Biochemist: The target is a protease inhibitor Inh/omp19 family protein from the Rhizobium/Agrobacterium group: ASAPTTTAPMPGAEPGAMAANALDITKESMVGSWRVNGSCDMFLTLTNLGSGSRGGTRGCVGELTAMGSWEVAGKQVLLKDRSGNQLGSVYKTADNRFQGQTSTGQSISLSR

The starting design is an 89-residue minibinder: QGENVVLSKEEMEIYQAKSKEFMDGLVDLLKREGGKMSVDDLSDDTLTLDFYLFLKGQPKSVSKNAEKLAKFFRANIKSFKKEMKRLLQ

In silico complex, binder last:
């Protein structure tokens, strides 16, 4: 007979509840210019070309230099290249404040 | 195009700075599209909405006039698009 095994408790190692404090996102409120990590700029529009709405960065370094599109998915903004490959995501922490990371774990902070 | 939207001196200075900033951002994005999207593919209504929303994200000294500035933009959109085409050539 297979009885359920009662094992010792294992500490959880799951990432915290990033969505627990995430605020709702209005796509239109994302349009325009944002400061990225205090060091460069992002420009977002509603203009669409297949893989999502058009956007890009200016003066950034690293993975975000390839950003070309974006979309709102649930409580996240997905930052993508022109082909639609995800580069990172951010969630809303307050009005005009977003936090998240690239696909490789580099922090992203948007503000304006 | 025969619209009579009249801007004050201060409003015109803001408009000129912000419409140039907006134009430069759009030109940069269109250059990255490699010819798949031209200025003529941009609907006037979508472009005007994007400009309005761009202004609404600015500090209050700009955003308080977003509706009036967007109306002026719409009334002059042919000139705006002509300048975009020039910059893309």
């Amino acid at each position: 007979a297979s009885a359920p095994t009662t094992t010792a408790p294992m500490p959880g190692a799951e990432p915290g509840a990033m969505a627990a404090n995430a605020l709702d996102i209005t796509k239109e409120s994302m349009v325009g210019s944002w400061r990225v990590n205090g060091s460069c700029d992002m420009f977002l529009t509603l203009t669409n070309l297949g893989s999502g709405s058009r956007g890009g960065t200016r003066g950034c370094v690293g993975e975000l230099t390839a950003m070309g599109s974006w979309e709102v998915a649930g409580k996240q903004v997905l930052l993508k290249d022109r082909s639609g490959n995800q580069l990172g995501s951010v969630y809303k922490t307050a009005d005009n404040r977003f936090q998240g990371q690239t696909s490789t774990g580099q922090s992203i902070s948007l503000s304006r | 195009q025969g619209e009579n939207v009249v801007l004050s001196k201060e409003e015109m200075e803001i408009y000129q700075a912000k419409s140039k900033e907006f134009m430069d951002g759009l030109v940069d994005l269109l250059k990255r599209e490699g010819g798949k999207m031209s200025v003529d593919d941009l609907s006037d209504d979508t472009l005007t909405l994007d400009f309005y929303l761009f202004l609404k994200g600015q500090p209050k000294s700009v955003s308080k006039n977003a509706e009036k500035l967007a109306k002026f933009f719409r009334a002059n959109i042919k000139s705006f698009k002509k300048e975009m085409k020039r910059l893309l050539q």

Where do they meet?

Structural biologist: The structures and binding effects discussed here are inferred by computation, not measured. The site spans target strands and loops, with Phe43, Leu46 and Leu49 offering hydrophobic surface and Arg54, Arg58 and Arg82 supplying positive charge.

From binder helix 1, Phe22, Leu26 and Leu29 gather around target Phe43, while Arg32 and Glu33 make polar contacts. Binder Met37 follows in a loop, and helix 2 contributes Leu49, Asp50, Leu53 and Phe54. This design is the current lead, and each variant is built from and compared with whichever design holds that place.

Biochemist: What does D24Q+L29W+L53Y do?

Structural biologist: Predicted affinity decreases sharply, and no reliable bound arrangement emerges. In the current lead, binder Leu29 fits against target Phe43, Arg54 and Gly55, and binder Leu53 against target Glu28 and Val31. Aromatic rings may be too bulky there. Binder Asp24 only grazes target Arg58, but the replacements cannot be judged separately.

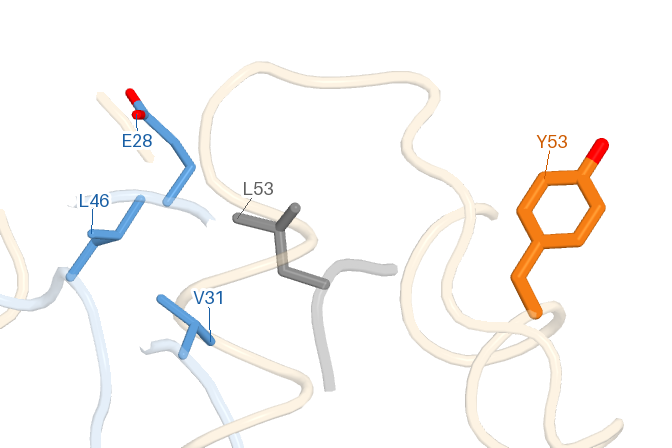
L53Y is overlaid on the earlier pose, with the old side chain gray, the new one orange, and target Glu28, Val31 and Leu46 blue. Each close-up shows one of several predicted models, with close polar atoms joined by dashes; the text counts only contacts that most of the models share.

Biochemist: How about G25E+E33G+L49M?

Structural biologist: This variant is predicted to bind much more weakly and cannot be placed with confidence. Glycine cannot make binder Glu33's salt bridges to target Arg54 and Arg82, and may loosen the helix. Binder Glu25 would also bring charge near target Phe43, while Met49 alters a contact with target Leu46.

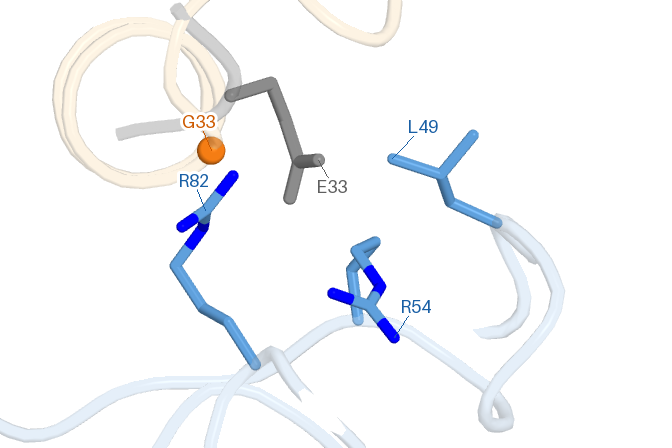
E33G is overlaid on the earlier pose beside target Leu49, Arg54 and Arg82.

Biochemist: And R32E+E33D+D50R?

Structural biologist: That is expected to hurt badly, leaving the binding geometry uncertain. Binder Asp50 normally hydrogen-bonds to target Thr47 and the Leu46 backbone, a role a long, positive arginine probably cannot fill. The charge also reverses at binder Arg32, which bonds to the backbone of target Thr57, and the acid at 33 shortens.

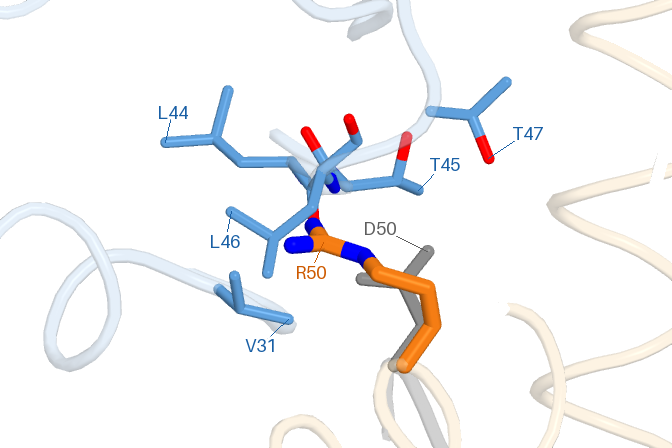
D50R is overlaid on the earlier pose near target Thr45, Leu46 and Thr47.

Biochemist: What happens with F22I+D24Q+D50L?

Structural biologist: There is a large decrease in predicted affinity, with no dependable complex to inspect. Leucine roughly matches binder Asp50 in shape, but its side chain cannot hydrogen-bond. Isoleucine at binder position 22 also removes a ring from beside target Phe43. Either loss could matter.

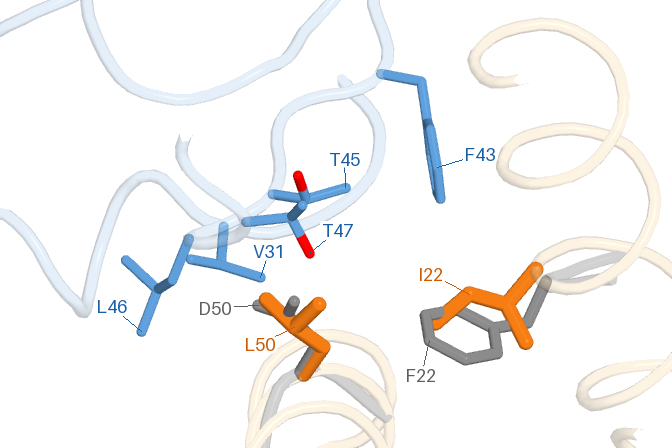
D50L and F22I are overlaid on the earlier pose with target Phe43, Thr45, Leu46 and Thr47.

Biochemist: What about D28M+D50F+F54L?

Structural biologist: It is predicted to bind far more weakly, and its position is unresolved. The carboxylate of binder Asp50 disappears again, and leucine may cover target Gly32 and Phe43 less well than binder Phe54 does. Replacing binder Asp28 also removes an acid near target Arg58.

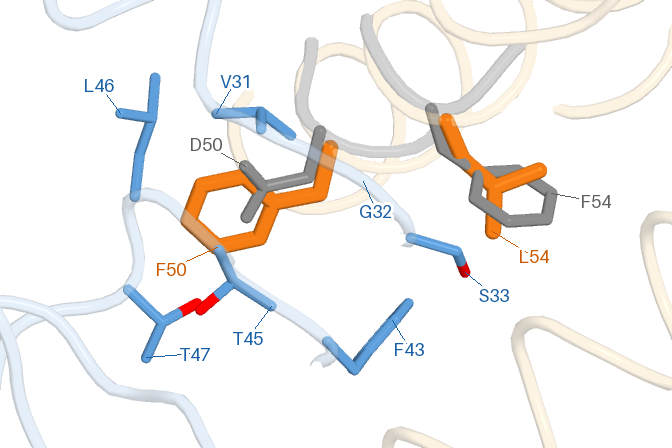
D50F and F54L are overlaid on the earlier pose by target Gly32, Phe43, Leu46 and Thr47.

Biochemist: How does R32Y+D50Y+L53Y fare?

Structural biologist: Together these replacements are expected to hurt greatly, and no trustworthy contacts emerge. Tyrosine can hydrogen-bond, but may not fit where binder Asp50 nestles against target Thr45 and Leu46. The binder's Arg32 and Leu53 contacts change too, so this is no verdict on any single tyrosine.

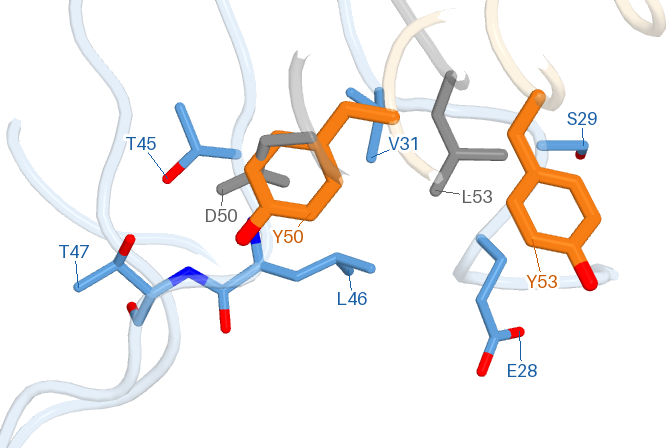
D50Y and L53Y are shown with target Glu28, Val31, Thr45, Leu46 and Thr47.

Biochemist: What does E33D+M37Y do?

Structural biologist: Predicted affinity increases greatly, and this becomes the current lead. Binder Asp33 keeps the salt bridges to target Arg54 and Arg82, and rests against that Arg82 instead of target Leu49. Binder Tyr37 takes up contact with that leucine, whereas methionine touched target Thr47. A broad ring against a hydrophobic side chain could explain the gain, though the replacements arrive together.

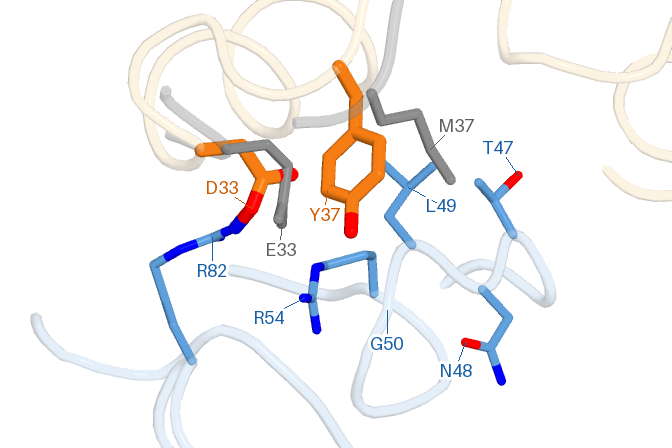
E33D and M37Y are shown with target Thr47, Leu49, Arg54 and Arg82.

Biochemist: From there, what about D33E+K82R?

Structural biologist: This variant is predicted to bind more tightly and takes over as the current lead, keeping Tyr37. The restored binder Glu33 reaches target Leu49 again and pairs with target Arg54, though no longer with target Arg82. The binder's own residue 82, in helix 3, makes no lasting target contact in either form. The contacts do not clearly explain the gain.

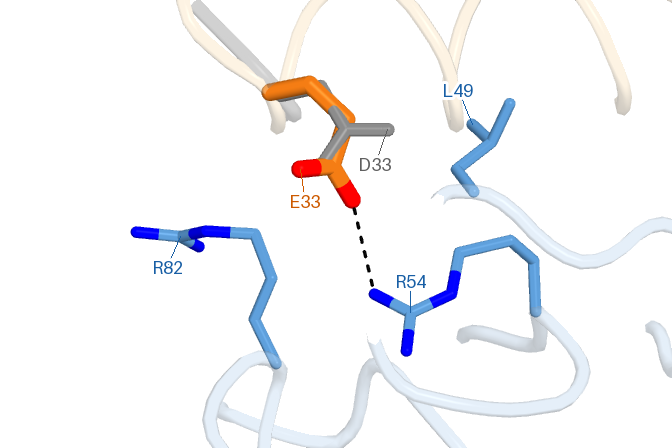
D33E is shown beside target Leu49, Arg54 and Arg82.

Biochemist: And F22I+R32E?

Structural biologist: Predicted affinity decreases steeply. Binder Glu32 gains a salt bridge to target Arg54 and keeps its backbone bond to target Arg82, but loses arginine's hydrogen bonds to the target backbone at Thr57 and Met67. Binder Ile22 still touches target Phe43, while binder Leu29 loses that contact and binder Leu30 meets target Leu49. The new charge pair apparently cannot offset the lost bonds and shifted packing.

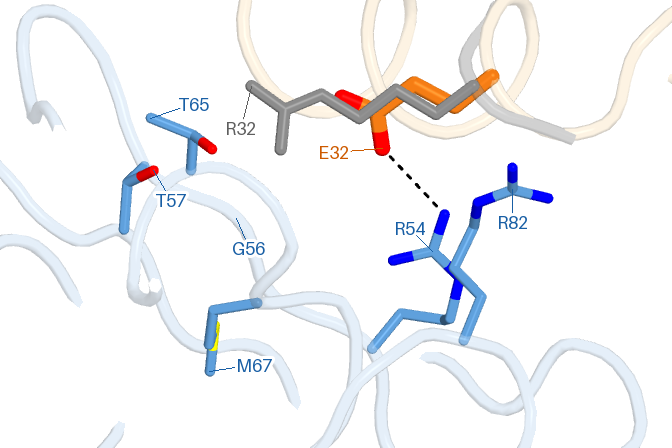
R32E is shown with target Arg54, Thr57, Met67 and Arg82.

Biochemist: What comes of E33R+L49E+L53H?

Structural biologist: The combination is expected to hurt severely, with no convincing docked structure. Binder Arg33 would face target Arg54 with a like charge. In helix 2, polar side chains replace the leucines lying against target Leu46 and Val31, probably weakening hydrophobic packing.

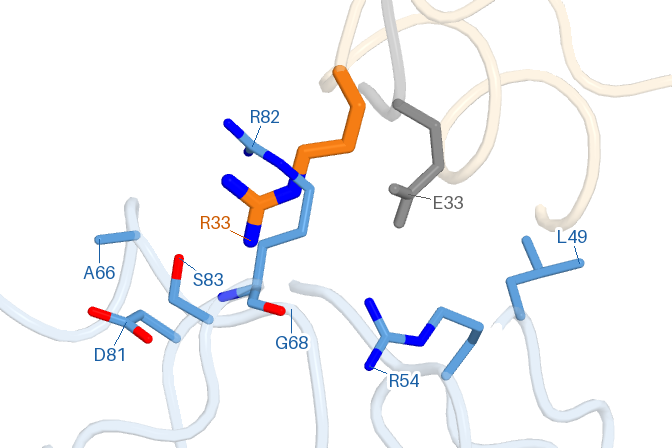
E33R is overlaid on the earlier pose near target Leu49, Arg54 and Arg82.

Biochemist: How about L26Q+R32Q+T46V?

Structural biologist: It is predicted to bind much more weakly, and its placement is uncertain. Glutamine may fall short of the target backbone that binder Arg32 reaches, and at 26 it puts an amide near target Phe43. Valine keeps the shape of binder Thr46, which touches target Leu46, but lacks its hydroxyl.

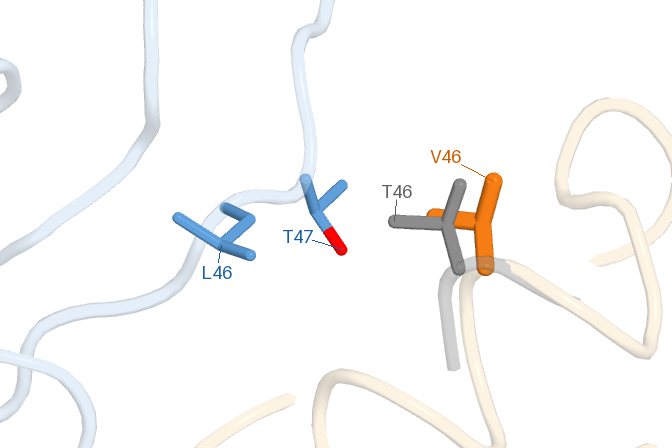
T46V is overlaid on the earlier pose beside target Leu46 and Thr47.

Biochemist: What does L29M+L49N change?

Structural biologist: Predicted affinity decreases a great deal. Binder Met29 still touches target Arg54 but gives up Phe43 and Gly55, and binder Asn49 only brushes target Leu46. A new contact between binder Thr46 and target Thr47 does not appear to compensate. Branched, nonpolar leucine seems to fill both places better.

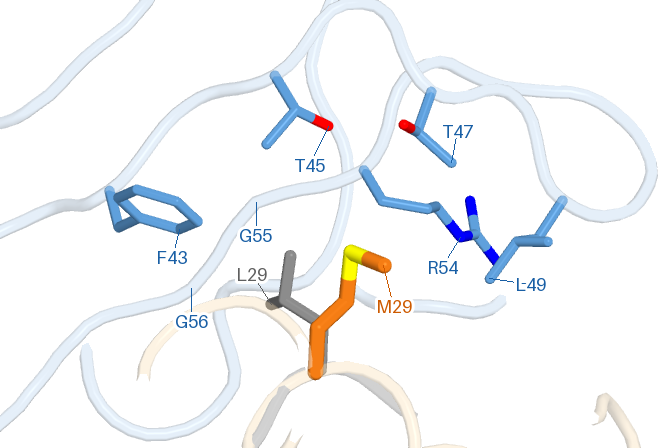
L29M is shown with target Phe43, Arg54 and Gly55.

Biochemist: And E21R+G57M?

Structural biologist: This pair is expected to hurt considerably. Binder Met57 lies against target Arg112, which glycine scarcely reached, while binder Arg21 loses a faint contact with target Ser33. Elsewhere, binder Glu33 parts from target Leu49, and binder Phe54 from target Gly32. Added bulk at the edge may shift the whole binder.

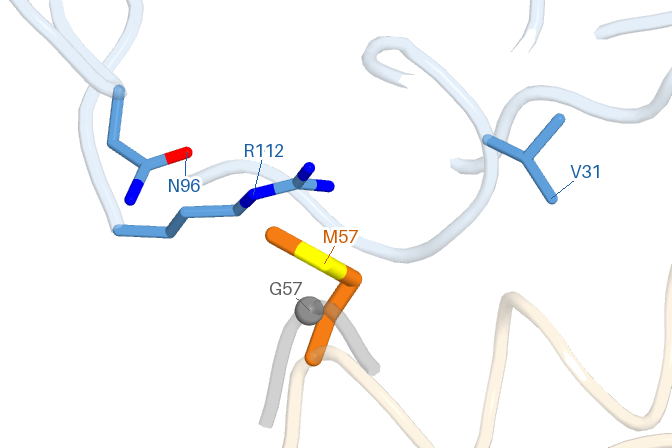
G57M is shown with target Val31, Asn96 and Arg112.

Biochemist: What about D24P+L29G+Y37W?

Structural biologist: Predicted affinity decreases sharply, without a well-defined complex. Proline and glycine could both destabilize helix 1, and glycine removes binder Leu29's packing. In the current lead, binder Tyr37 also hydrogen-bonds to the backbone of target Leu49, which tryptophan may not reproduce.

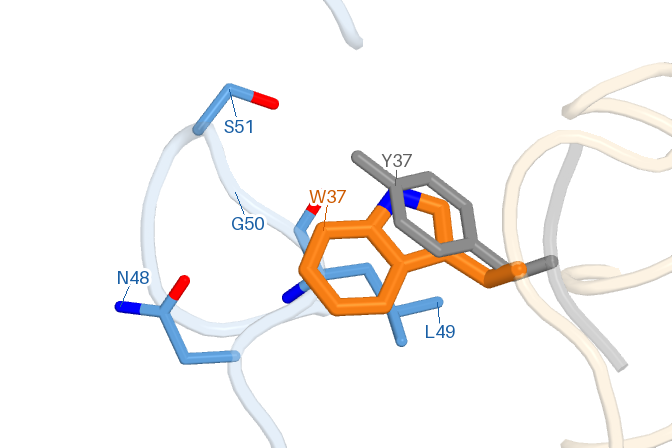
Y37W is overlaid on the earlier pose by target Asn48, Leu49 and Gly50.

Biochemist: How does D50S+G57Q fare?

Structural biologist: The variant is predicted to bind far more weakly, in no reliable orientation. Binder Asp50 in the current lead bonds to the target backbone at Leu46 and Thr47, and to that threonine's side chain. Serine is polar, but probably too short to sustain this network. Binder Gln57 adds bulk near target Arg112 and may share the blame.

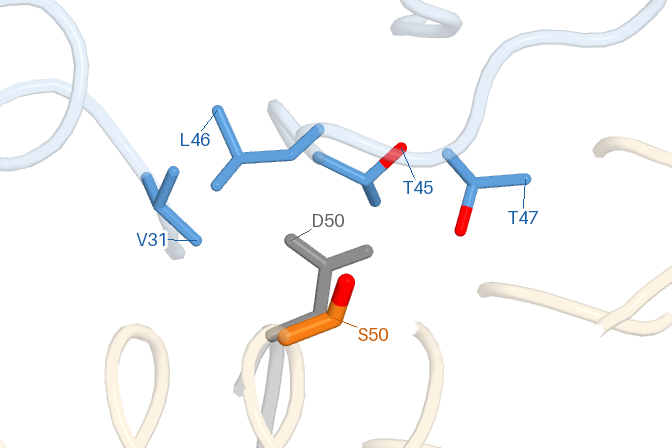
D50S is overlaid on the earlier pose with target Thr45, Leu46 and Thr47.

Biochemist: What happens with G25W+L29Q+E33A?

Structural biologist: These replacements are expected to hurt greatly, and the bound structure is unclear. Tryptophan could crowd target Phe43 where binder Gly25 leaves room. Glutamine makes binder position 29 polar, and alanine at 33 cannot pair with target Arg54.

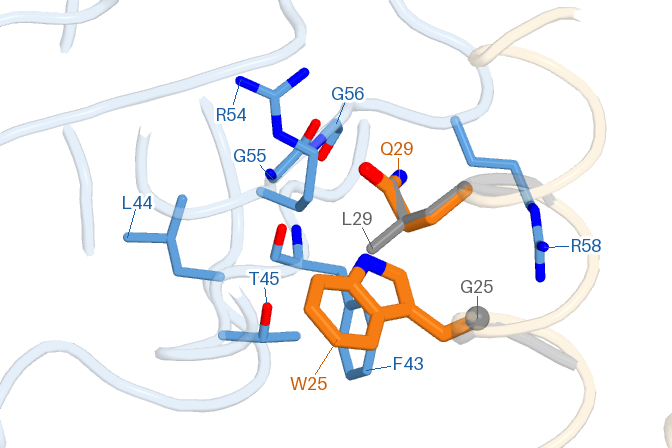
L29Q and G25W are overlaid on the earlier pose near target Phe43, Arg54 and Gly55.

Biochemist: And Q16R+L26M+R32Y?

Structural biologist: Predicted affinity increases, making this the current lead. Binder Tyr32 trades arginine's bonds to target Thr57 and Met67 for a hydrogen bond to the target Ala66 backbone. It lies against target Ala66, Gly68 and Arg82, keeping its backbone bond to that arginine.

Binder Met26 settles against target Phe43 and Thr47, where leucine had only skimmed the surface. Binder Leu29 adds target Thr45, binder Glu33 leaves target Leu49, and binder Arg16 makes no persistent contact. Fuller packing plausibly helps, but no replacement can be credited alone.

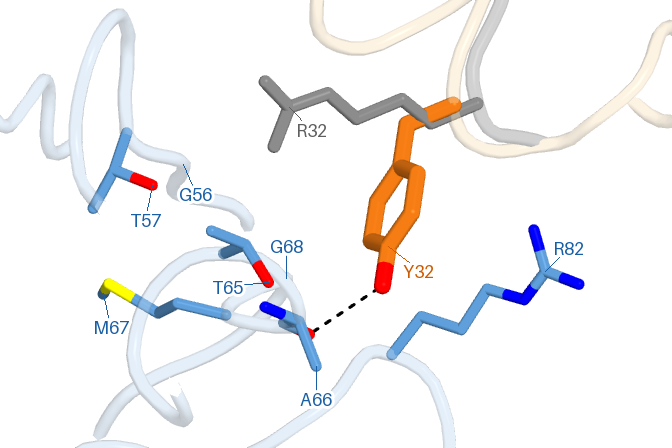
R32Y is shown with target Thr57, Ala66, Met67, Gly68 and Arg82.

Biochemist: What does G25A+L29F do?

Structural biologist: It is predicted to bind much more weakly, with no credible fit to the site. Binder Leu29 sits among target Phe43, Thr45, Arg54 and Gly55, a space a rigid ring may overfill. Even alanine's methyl at binder position 25 could crowd target Phe43.

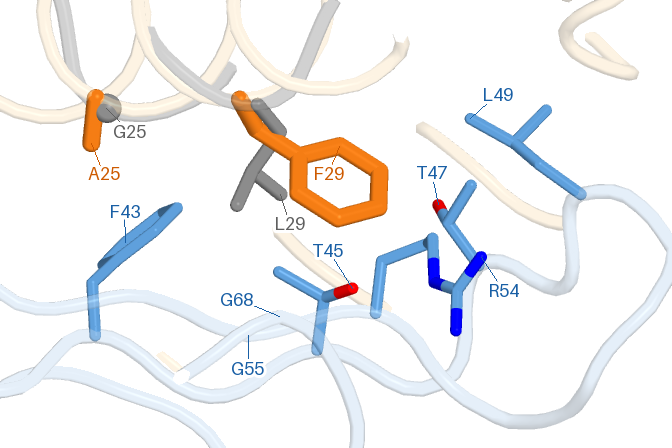
L29F and G25A are overlaid on the earlier pose with target Phe43, Thr45, Arg54 and Gly55.

Biochemist: Which design comes out best overall?

Structural biologist: The one carrying Q16R+L26M+R32Y+M37Y+K82R, which has a confidently modelled interface and is predicted to bind far more tightly than the start: QGENVVLSKEEMEIYRAKSKEFMDGMVDLLKYEGGKYSVDDLSDDTLTLDFYLFLKGQPKSVSKNAEKLAKFFRANIKSFKREMKRLLQ

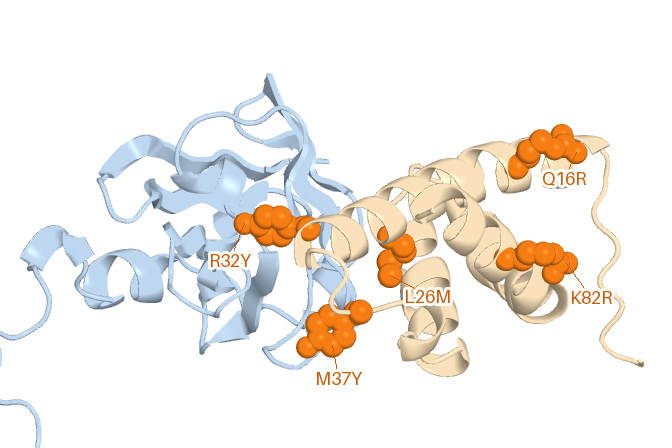
The whole final complex is shown with the target pale blue, the binder pale orange, and side chains that differ from the start as orange spheres.

Biochemist: So what does this target want from a binder?

Structural biologist: The predictions favor a closely fitted hydrophobic cluster around target Phe43, made by binder Phe22, Met26, Leu29 and Phe54, with binder Leu49 and Leu53 covering target Leu46. They favor aspartate at binder position 50, bonding to the target's Leu46 and Thr47 loop. Every variant replacing binder Leu29 or Asp50 fares far worse, though always alongside other replacements.

Tyrosines at binder positions 32 and 37 appear to suit the site by combining packing with hydrogen bonds to the target backbone, at Ala66 and Leu49 respectively. Acids complement the arginines: binder Asp28 pairs with target Arg58, and either glutamate or aspartate at 33 pairs with target Arg54.

Since the replacements come in groups, the cautions are inferences. The predictions argue against losing the binder's acids at 33 and 50, resizing Leu29, making its packing residues polar, enlarging Gly25 or Gly57, and adding helix-breaking residues to helix 1.